Substitutions in a minibinder against an IrrE N-terminal-like domain-containing protein

The target was an IrrE N-terminal-like domain-containing protein from a marine sediment metagenome.

Target sequence: MKKEKKKPKDKYRRVKDKWIKATEKWLDILWCKEFAVVWYFDNIPDEENGRDGYVPIASVVTKPQYFDAVITADPVQLVTLSDEDIETKACHEIMHIVLSPYAEWGEQAMQTMGKKEVLGYREYESFAHERVASRLTQIVRRLDRNSKDGPCCHKHEPKQKAPPAKKS

Starting binder sequence: SRRFVFFRDRDGDYYVYVVDDDRRRILQNIKVDPYRDDGRSYFYYDGRRYYIDDDDNVVYRRPRQ

All structures and binding effects described here were computed, and none was measured.

1. The binder variant with Val19 to Glu, Asp54 to Pro and Val58 to Ser behaved in prediction as severely compromised relative to the starting design. It could not be placed reliably on the target. Of the three original residues, only Val19, on strand 2, had made steady contact, resting against target Val61. A carboxylate would plausibly be costly on that nonpolar surface.

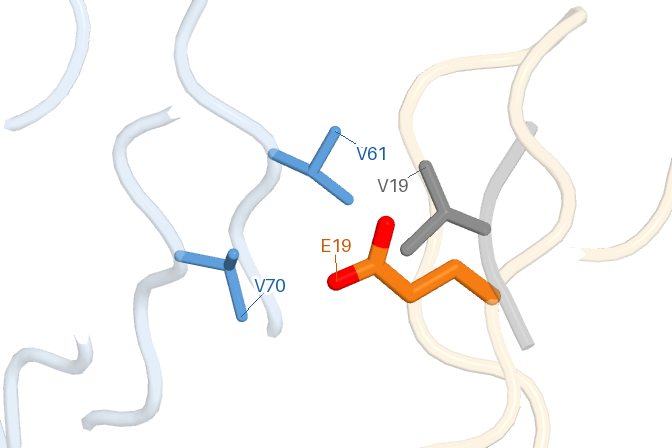
Val19 to Glu beside target Val61 and Val70, with the old side chain gray, the new one orange and target residues blue. The close-ups each come from a single predicted structure, whose polar contacts are dashed; the text goes by what most predictions agree on, which may be fewer bonds.

2. Phe7 to Ile, Asp55 to Glu and Asp56 to Tyr were predicted to render the binder less potent than the current lead, still the starting design. Ile7 on strand 1 kept the contact with target Val38, and neither new loop residue engaged the target. However, binder Tyr17 lost target Val38 and binder Ile26 lost target Val70, suggesting looser hydrophobic packing.

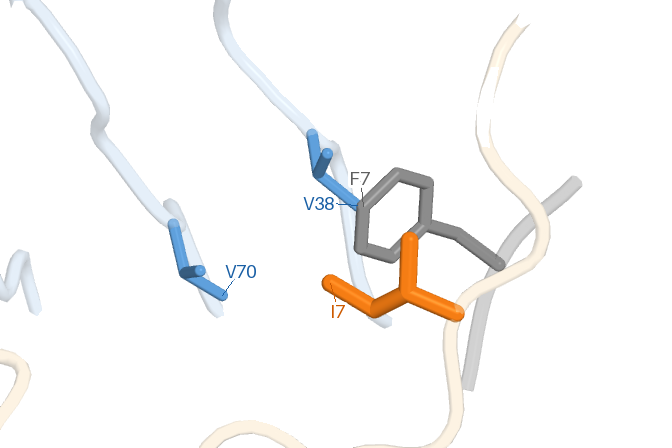
Phe7 to Ile with target Val38 and Val70.

3. Taken together, Val5 to Arg, Arg23 to Asn and Asp55 to Glu appeared to disfavor predicted binding strongly. No dependable complex emerged. Val5 on strand 1 had lain against target Tyr40 and Val70, a patch probably ill suited to a long, charged side chain. The candidate also gave up loop residue Arg23, which had touched target Arg122.

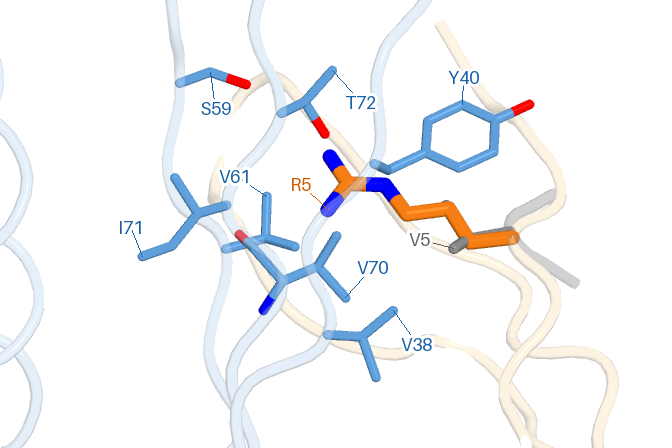
Val5 to Arg, overlaid on the earlier pose, near target Tyr40, Val61 and Val70.

4. Here Arg3 to Glu, Arg23 to Glu and Asp56 to Glu were examined. Predicted binding was greatly diminished, and the binding mode became uncertain. Arg3 on strand 1 had hydrogen-bonded to target Thr72. Although Glu23 might have complemented target Arg122, two charge reversals may have been unfavorable against a surface with many acidic residues.

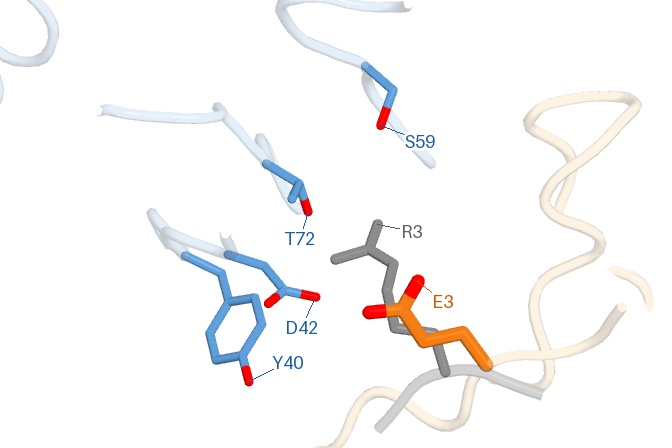
Arg3 to Glu with target Tyr40, Asp42 and Thr72.

5. The candidate with Arg3 to Gln, Phe4 to Val and Asp21 to Leu behaved as a predicted equivalent of the current lead and was not adopted. The pose shifted, but Gln3 preserved the hydrogen bond to target Thr72 and contacted target Tyr40, so a neutral polar group seemed sufficient there. Positions 4 and 21 only grazed the target, before and after.

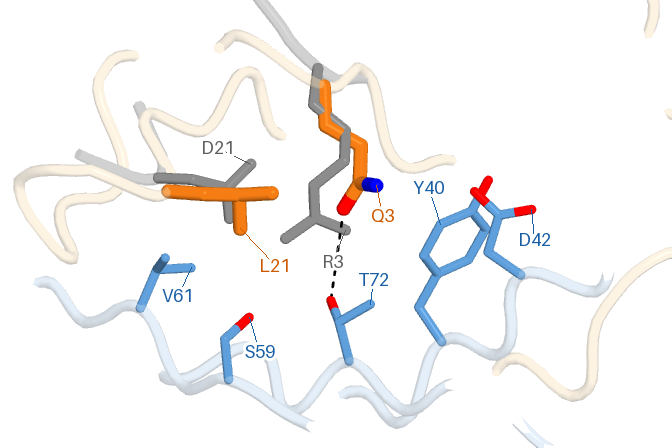
Arg3 to Gln and Asp21 to Leu near target Tyr40, Val61 and Thr72.

6. Ser1 to Gly, Phe7 to Tyr and Asp53 to Pro were predicted to make the binder more potent, and this candidate became the current lead. Tyr7 retained aromatic packing on target Val38, while loop positions 1 and 53 remained without steady contacts. The pose shifted, bringing binder Arg61 onto target Val38. Binder Arg62 gained a backbone hydrogen bond with target Val37 and packing on Trp39. The benefit may have come from this repositioning, but no single substitution could be credited.

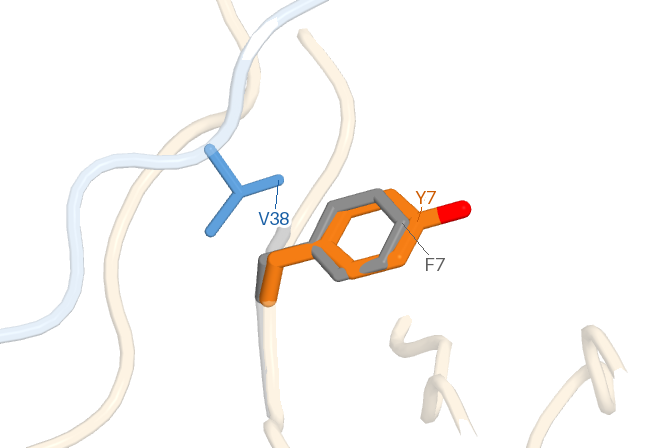
Phe7 to Tyr with target Val38.

7. As a group, Asp20 to Tyr, Arg25 to Thr and Arg64 to Tyr appeared highly unfavorable to modelled binding. Position 20 stayed marginal. On strand 3, Thr25 hydrogen-bonded to the backbone of target Thr62 but lacked the arginine's salt bridge to target Glu104. In the terminal loop, Tyr64 touched target Lys33 in place of a salt bridge to Asp68 and contacts with Glu34, Ala36 and Tyr66. Losing both charge pairs probably contributed.

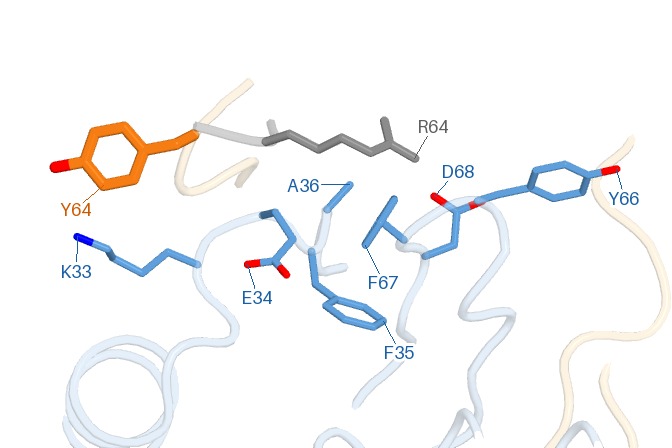
Arg64 to Tyr near target Lys33, Glu34, Ala36, Tyr66 and Asp68.

8. Arg3 to Trp, Asn57 to Trp and Arg62 to Gln were examined next. Computed binding fell sharply. Neither tryptophan found substantial packing, and Trp3 lacked the hydrogen bond to target Thr72. Gln62 lost the backbone bond to target Val37 and the contacts with Leu27 and Trp39. Binder Arg24 also exchanged its backbone bond with target Thr62 for a salt bridge to Glu107, suggesting disturbed strand pairing.

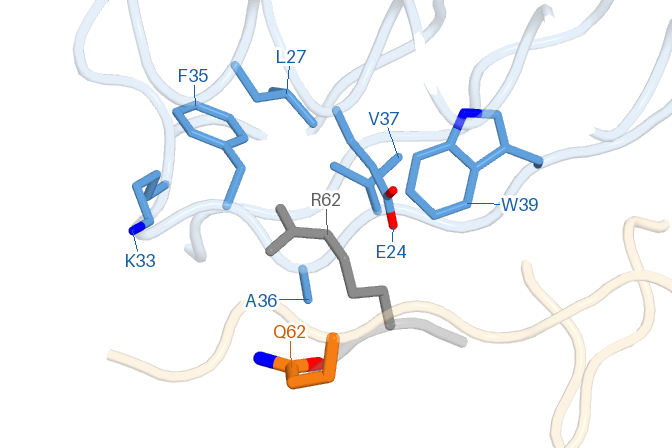
Arg62 to Gln near target Leu27, Val37 and Trp39.

9. The variant with Val19 to Ala, Arg24 to Gln and Arg62 to Lys was modelled as comparable to the current lead, which was retained. Ala19 still touched target Val61. Gln24 kept the backbone bond to target Thr62 but lost the salt bridge to Glu130 and packing on His96 and His129, while Lys62 disengaged. New hydrogen bonds from binder Asp56 and Asn57 to target Lys16 may have compensated.

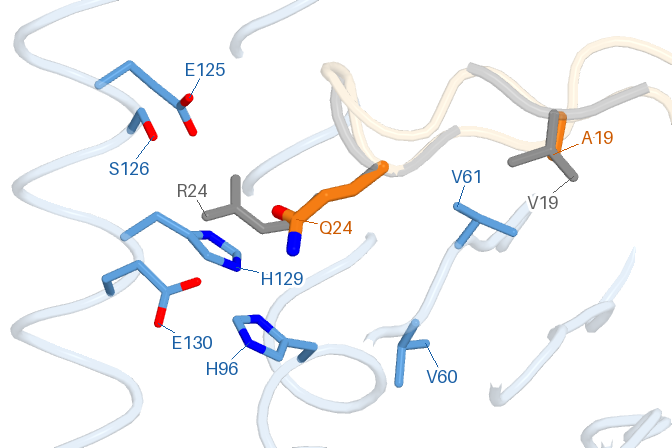
Arg24 to Gln and Val19 to Ala near target Val61, His96, His129 and Glu130.

10. Ile26 to Leu, Val59 to Ile and Arg64 to Val were predicted to leave the binder far less potent. Leu26 on strand 3 reproduced the isoleucine's contacts with target Val61 to Lys63 and Asp68 to Val70, and Ile59 only brushed the target. The clearest loss was at position 64, where valine made none of the arginine's contacts, including the salt bridge to target Asp68. Leucine's weaker strand preference may also have mattered.

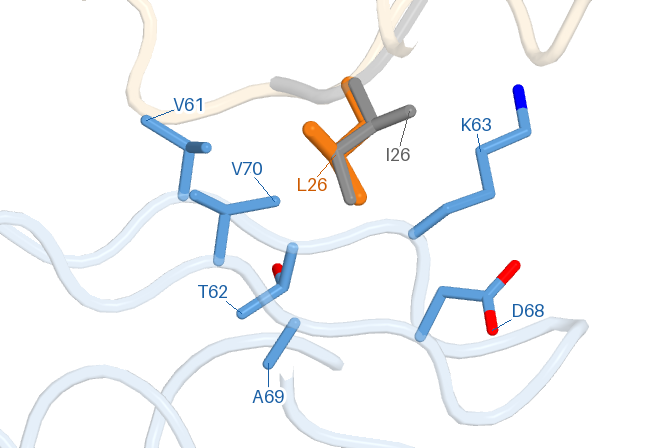
Ile26 to Leu among target Val61, Thr62, Lys63, Asp68, Ala69 and Val70.

11. In combination, Arg24 to Glu, Arg61 to Phe and Arg64 to Ala appeared to disfavor predicted binding. Glu24 kept its backbone bond but placed a negative charge near target Glu130, probably a greater penalty than neutral glutamine in candidate 9. Phe61 still contacted target Val38. Ala64 retained packing on target Glu34 and Ala36 but could not pair with Asp68.

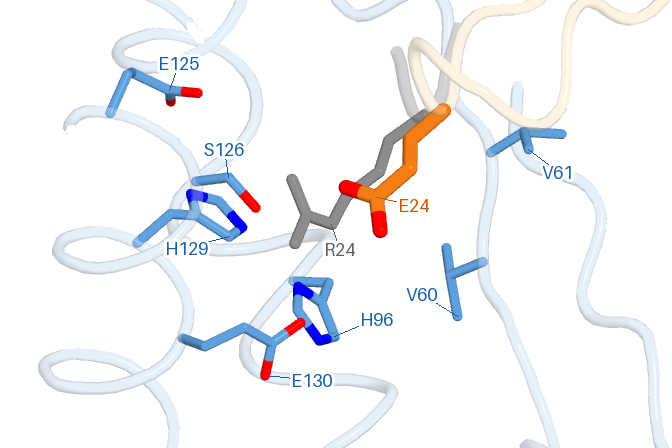
Arg24 to Glu near target His96, His129 and Glu130.

12. Here Asp20 to Leu, Arg23 to Val and Arg25 to Leu were assessed. Predicted binding was much reduced, with no trustworthy pose. Asp20 had been peripheral, but both arginines had lain against target Glu107, and Arg25 had paired with Glu104. Hydrophobic replacements were probably a poor match for this acidic helix face.

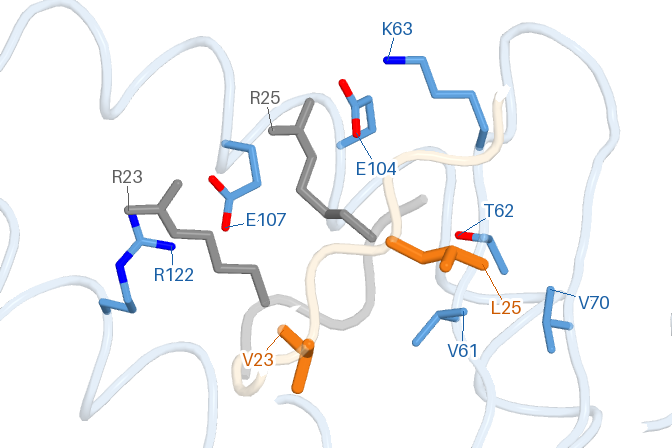
Arg25 to Leu and Arg23 to Val, overlaid on the earlier pose, near target Glu104, Glu107 and Arg122.

13. The candidate with Asp56 to Ser, Asn57 to Asp and Val58 to Ser behaved in prediction as an improved binder and became the current lead. On strand 6, Asn57 had only grazed target Tyr40, whereas Asp57 formed a salt bridge with target Lys16 and a backbone bond with Phe41, despite nearby Asp10. Both serines made only light contact. Binder Arg62 lost target Val37 and Trp39, but binder Val59 gained Trp39, Tyr60 gained Val38 and Arg61 paired with target Glu24. Closer pairing of strand 6 with the target plausibly explained the improvement.

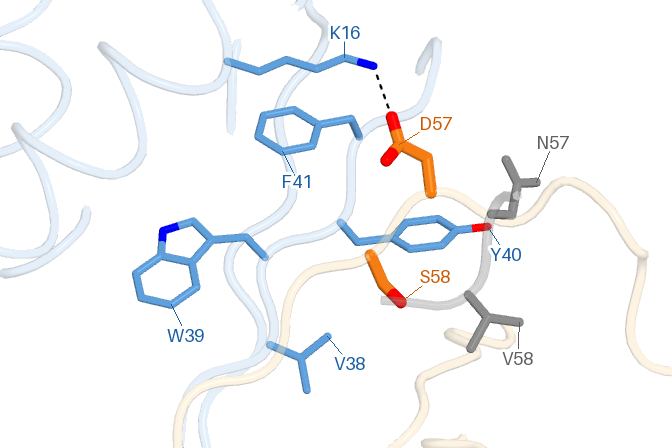
Asn57 to Asp and Val58 to Ser near target Lys16, Tyr40 and Phe41.

14. Arg23 to Met, Ile26 to Met and Val59 to Met were computed to render the binder much less potent. No credible complex was obtained. Arg23 had formed a salt bridge with target Glu107, while Ile26 and Val59 had combined nonpolar packing with backbone bonds to target Thr62 and Trp39, respectively. Flexible, uncharged methionine may have substituted poorly for both the charge and the branched strand residues.

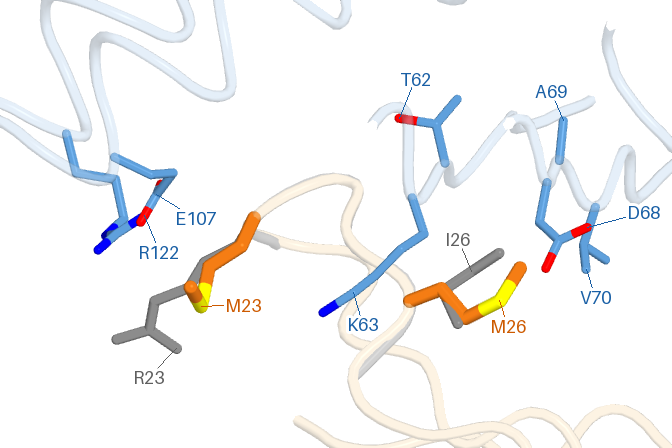
Ile26 to Met and Arg23 to Met near target Thr62, Val70, Glu107 and Arg122.

15. Taken together, Tyr17 to His, Asp33 to Glu and Val59 to Glu appeared unfavorable to predicted binding. His17 on strand 2 lost the tyrosine's packing on target Val38 and hydrogen bond to Asp68. Glu59 kept its backbone bond and gained a salt bridge to target Arg13, but no longer packed against Ile20 and Trp39. Position 33 made no steady contact. The new charge pair apparently did not offset these losses.

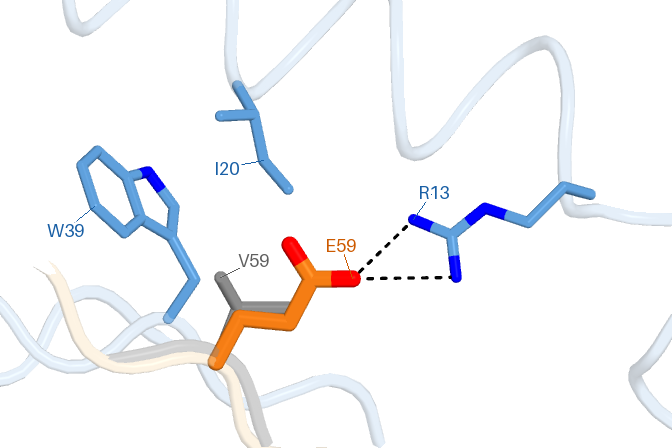
Val59 to Glu with target Arg13, Ile20 and Trp39.

16. Tyr17 to His, Val19 to Ile and Val59 to Glu were then examined. Modelled binding was diminished. His17 and Glu59 behaved as in candidate 15, and binder Arg24 lost contact with target His129. Ile19 reached target Val70 as well as Val61, yet did not rescue the design. The repeated result implicated the shared substitutions without separating them.

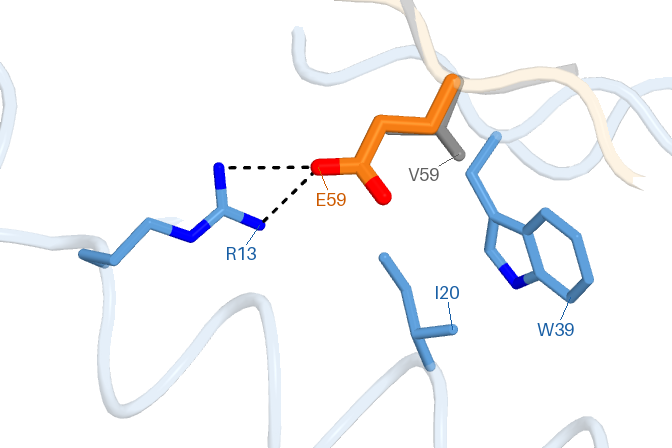
Val59 to Glu in this candidate, with target Arg13, Ile20 and Trp39.

Candidate 13 was the best design, with a confidently modelled interface and far better predicted binding than the start. It carried Ser1 to Gly, Phe7 to Tyr, Asp53 to Pro, Asp56 to Ser, Asn57 to Asp and Val58 to Ser.

Final binder sequence: GRRFVFYRDRDGDYYVYVVDDDRRRILQNIKVDPYRDDGRSYFYYDGRRYYIPDDSDSVYRRPRQ

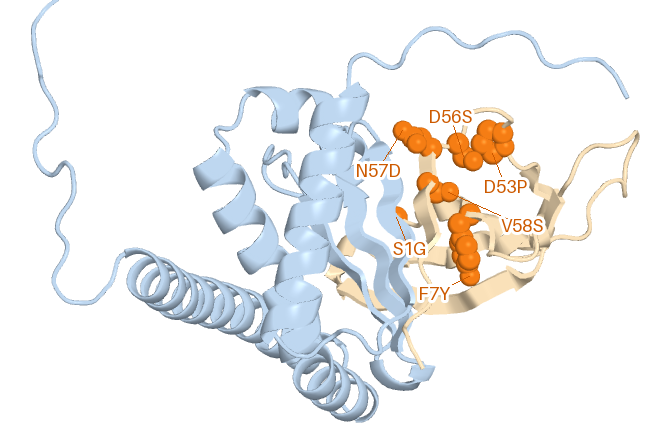
The final complex, with the target pale blue, the binder pale orange and side chains that differ from the start shown as orange spheres.

The predictions favored a binder that paired its backbone with two target strands: positions 24 and 26 with target Thr62, and positions 57, 59 and 61 with target Phe41, Trp39 and Val37. Nonpolar and aromatic side chains covered the surface between them, with binder Val5, Tyr7, Tyr17 and Ile26 on target Val38, Tyr40 and Val70, and a small hydrophobic residue at position 19 on target Val61. Binder Val59 packed against target Ile20 and Trp39.

Around this core, the predictions favored arginines at binder positions 23 and 25, facing target Glu107 and Glu104, Asp57 opposite target Lys16, and arginine or glutamine at positions 3 and 24. Candidates fared worse when they put charge at binder positions 5, 19 or 59, an acid at 24, or histidine at 17, or replaced Arg23, Arg25, Ile26 or Arg64, although Arg64 kept no salt bridge in the final model. Because substitutions were always made in groups, these preferences remained inferences.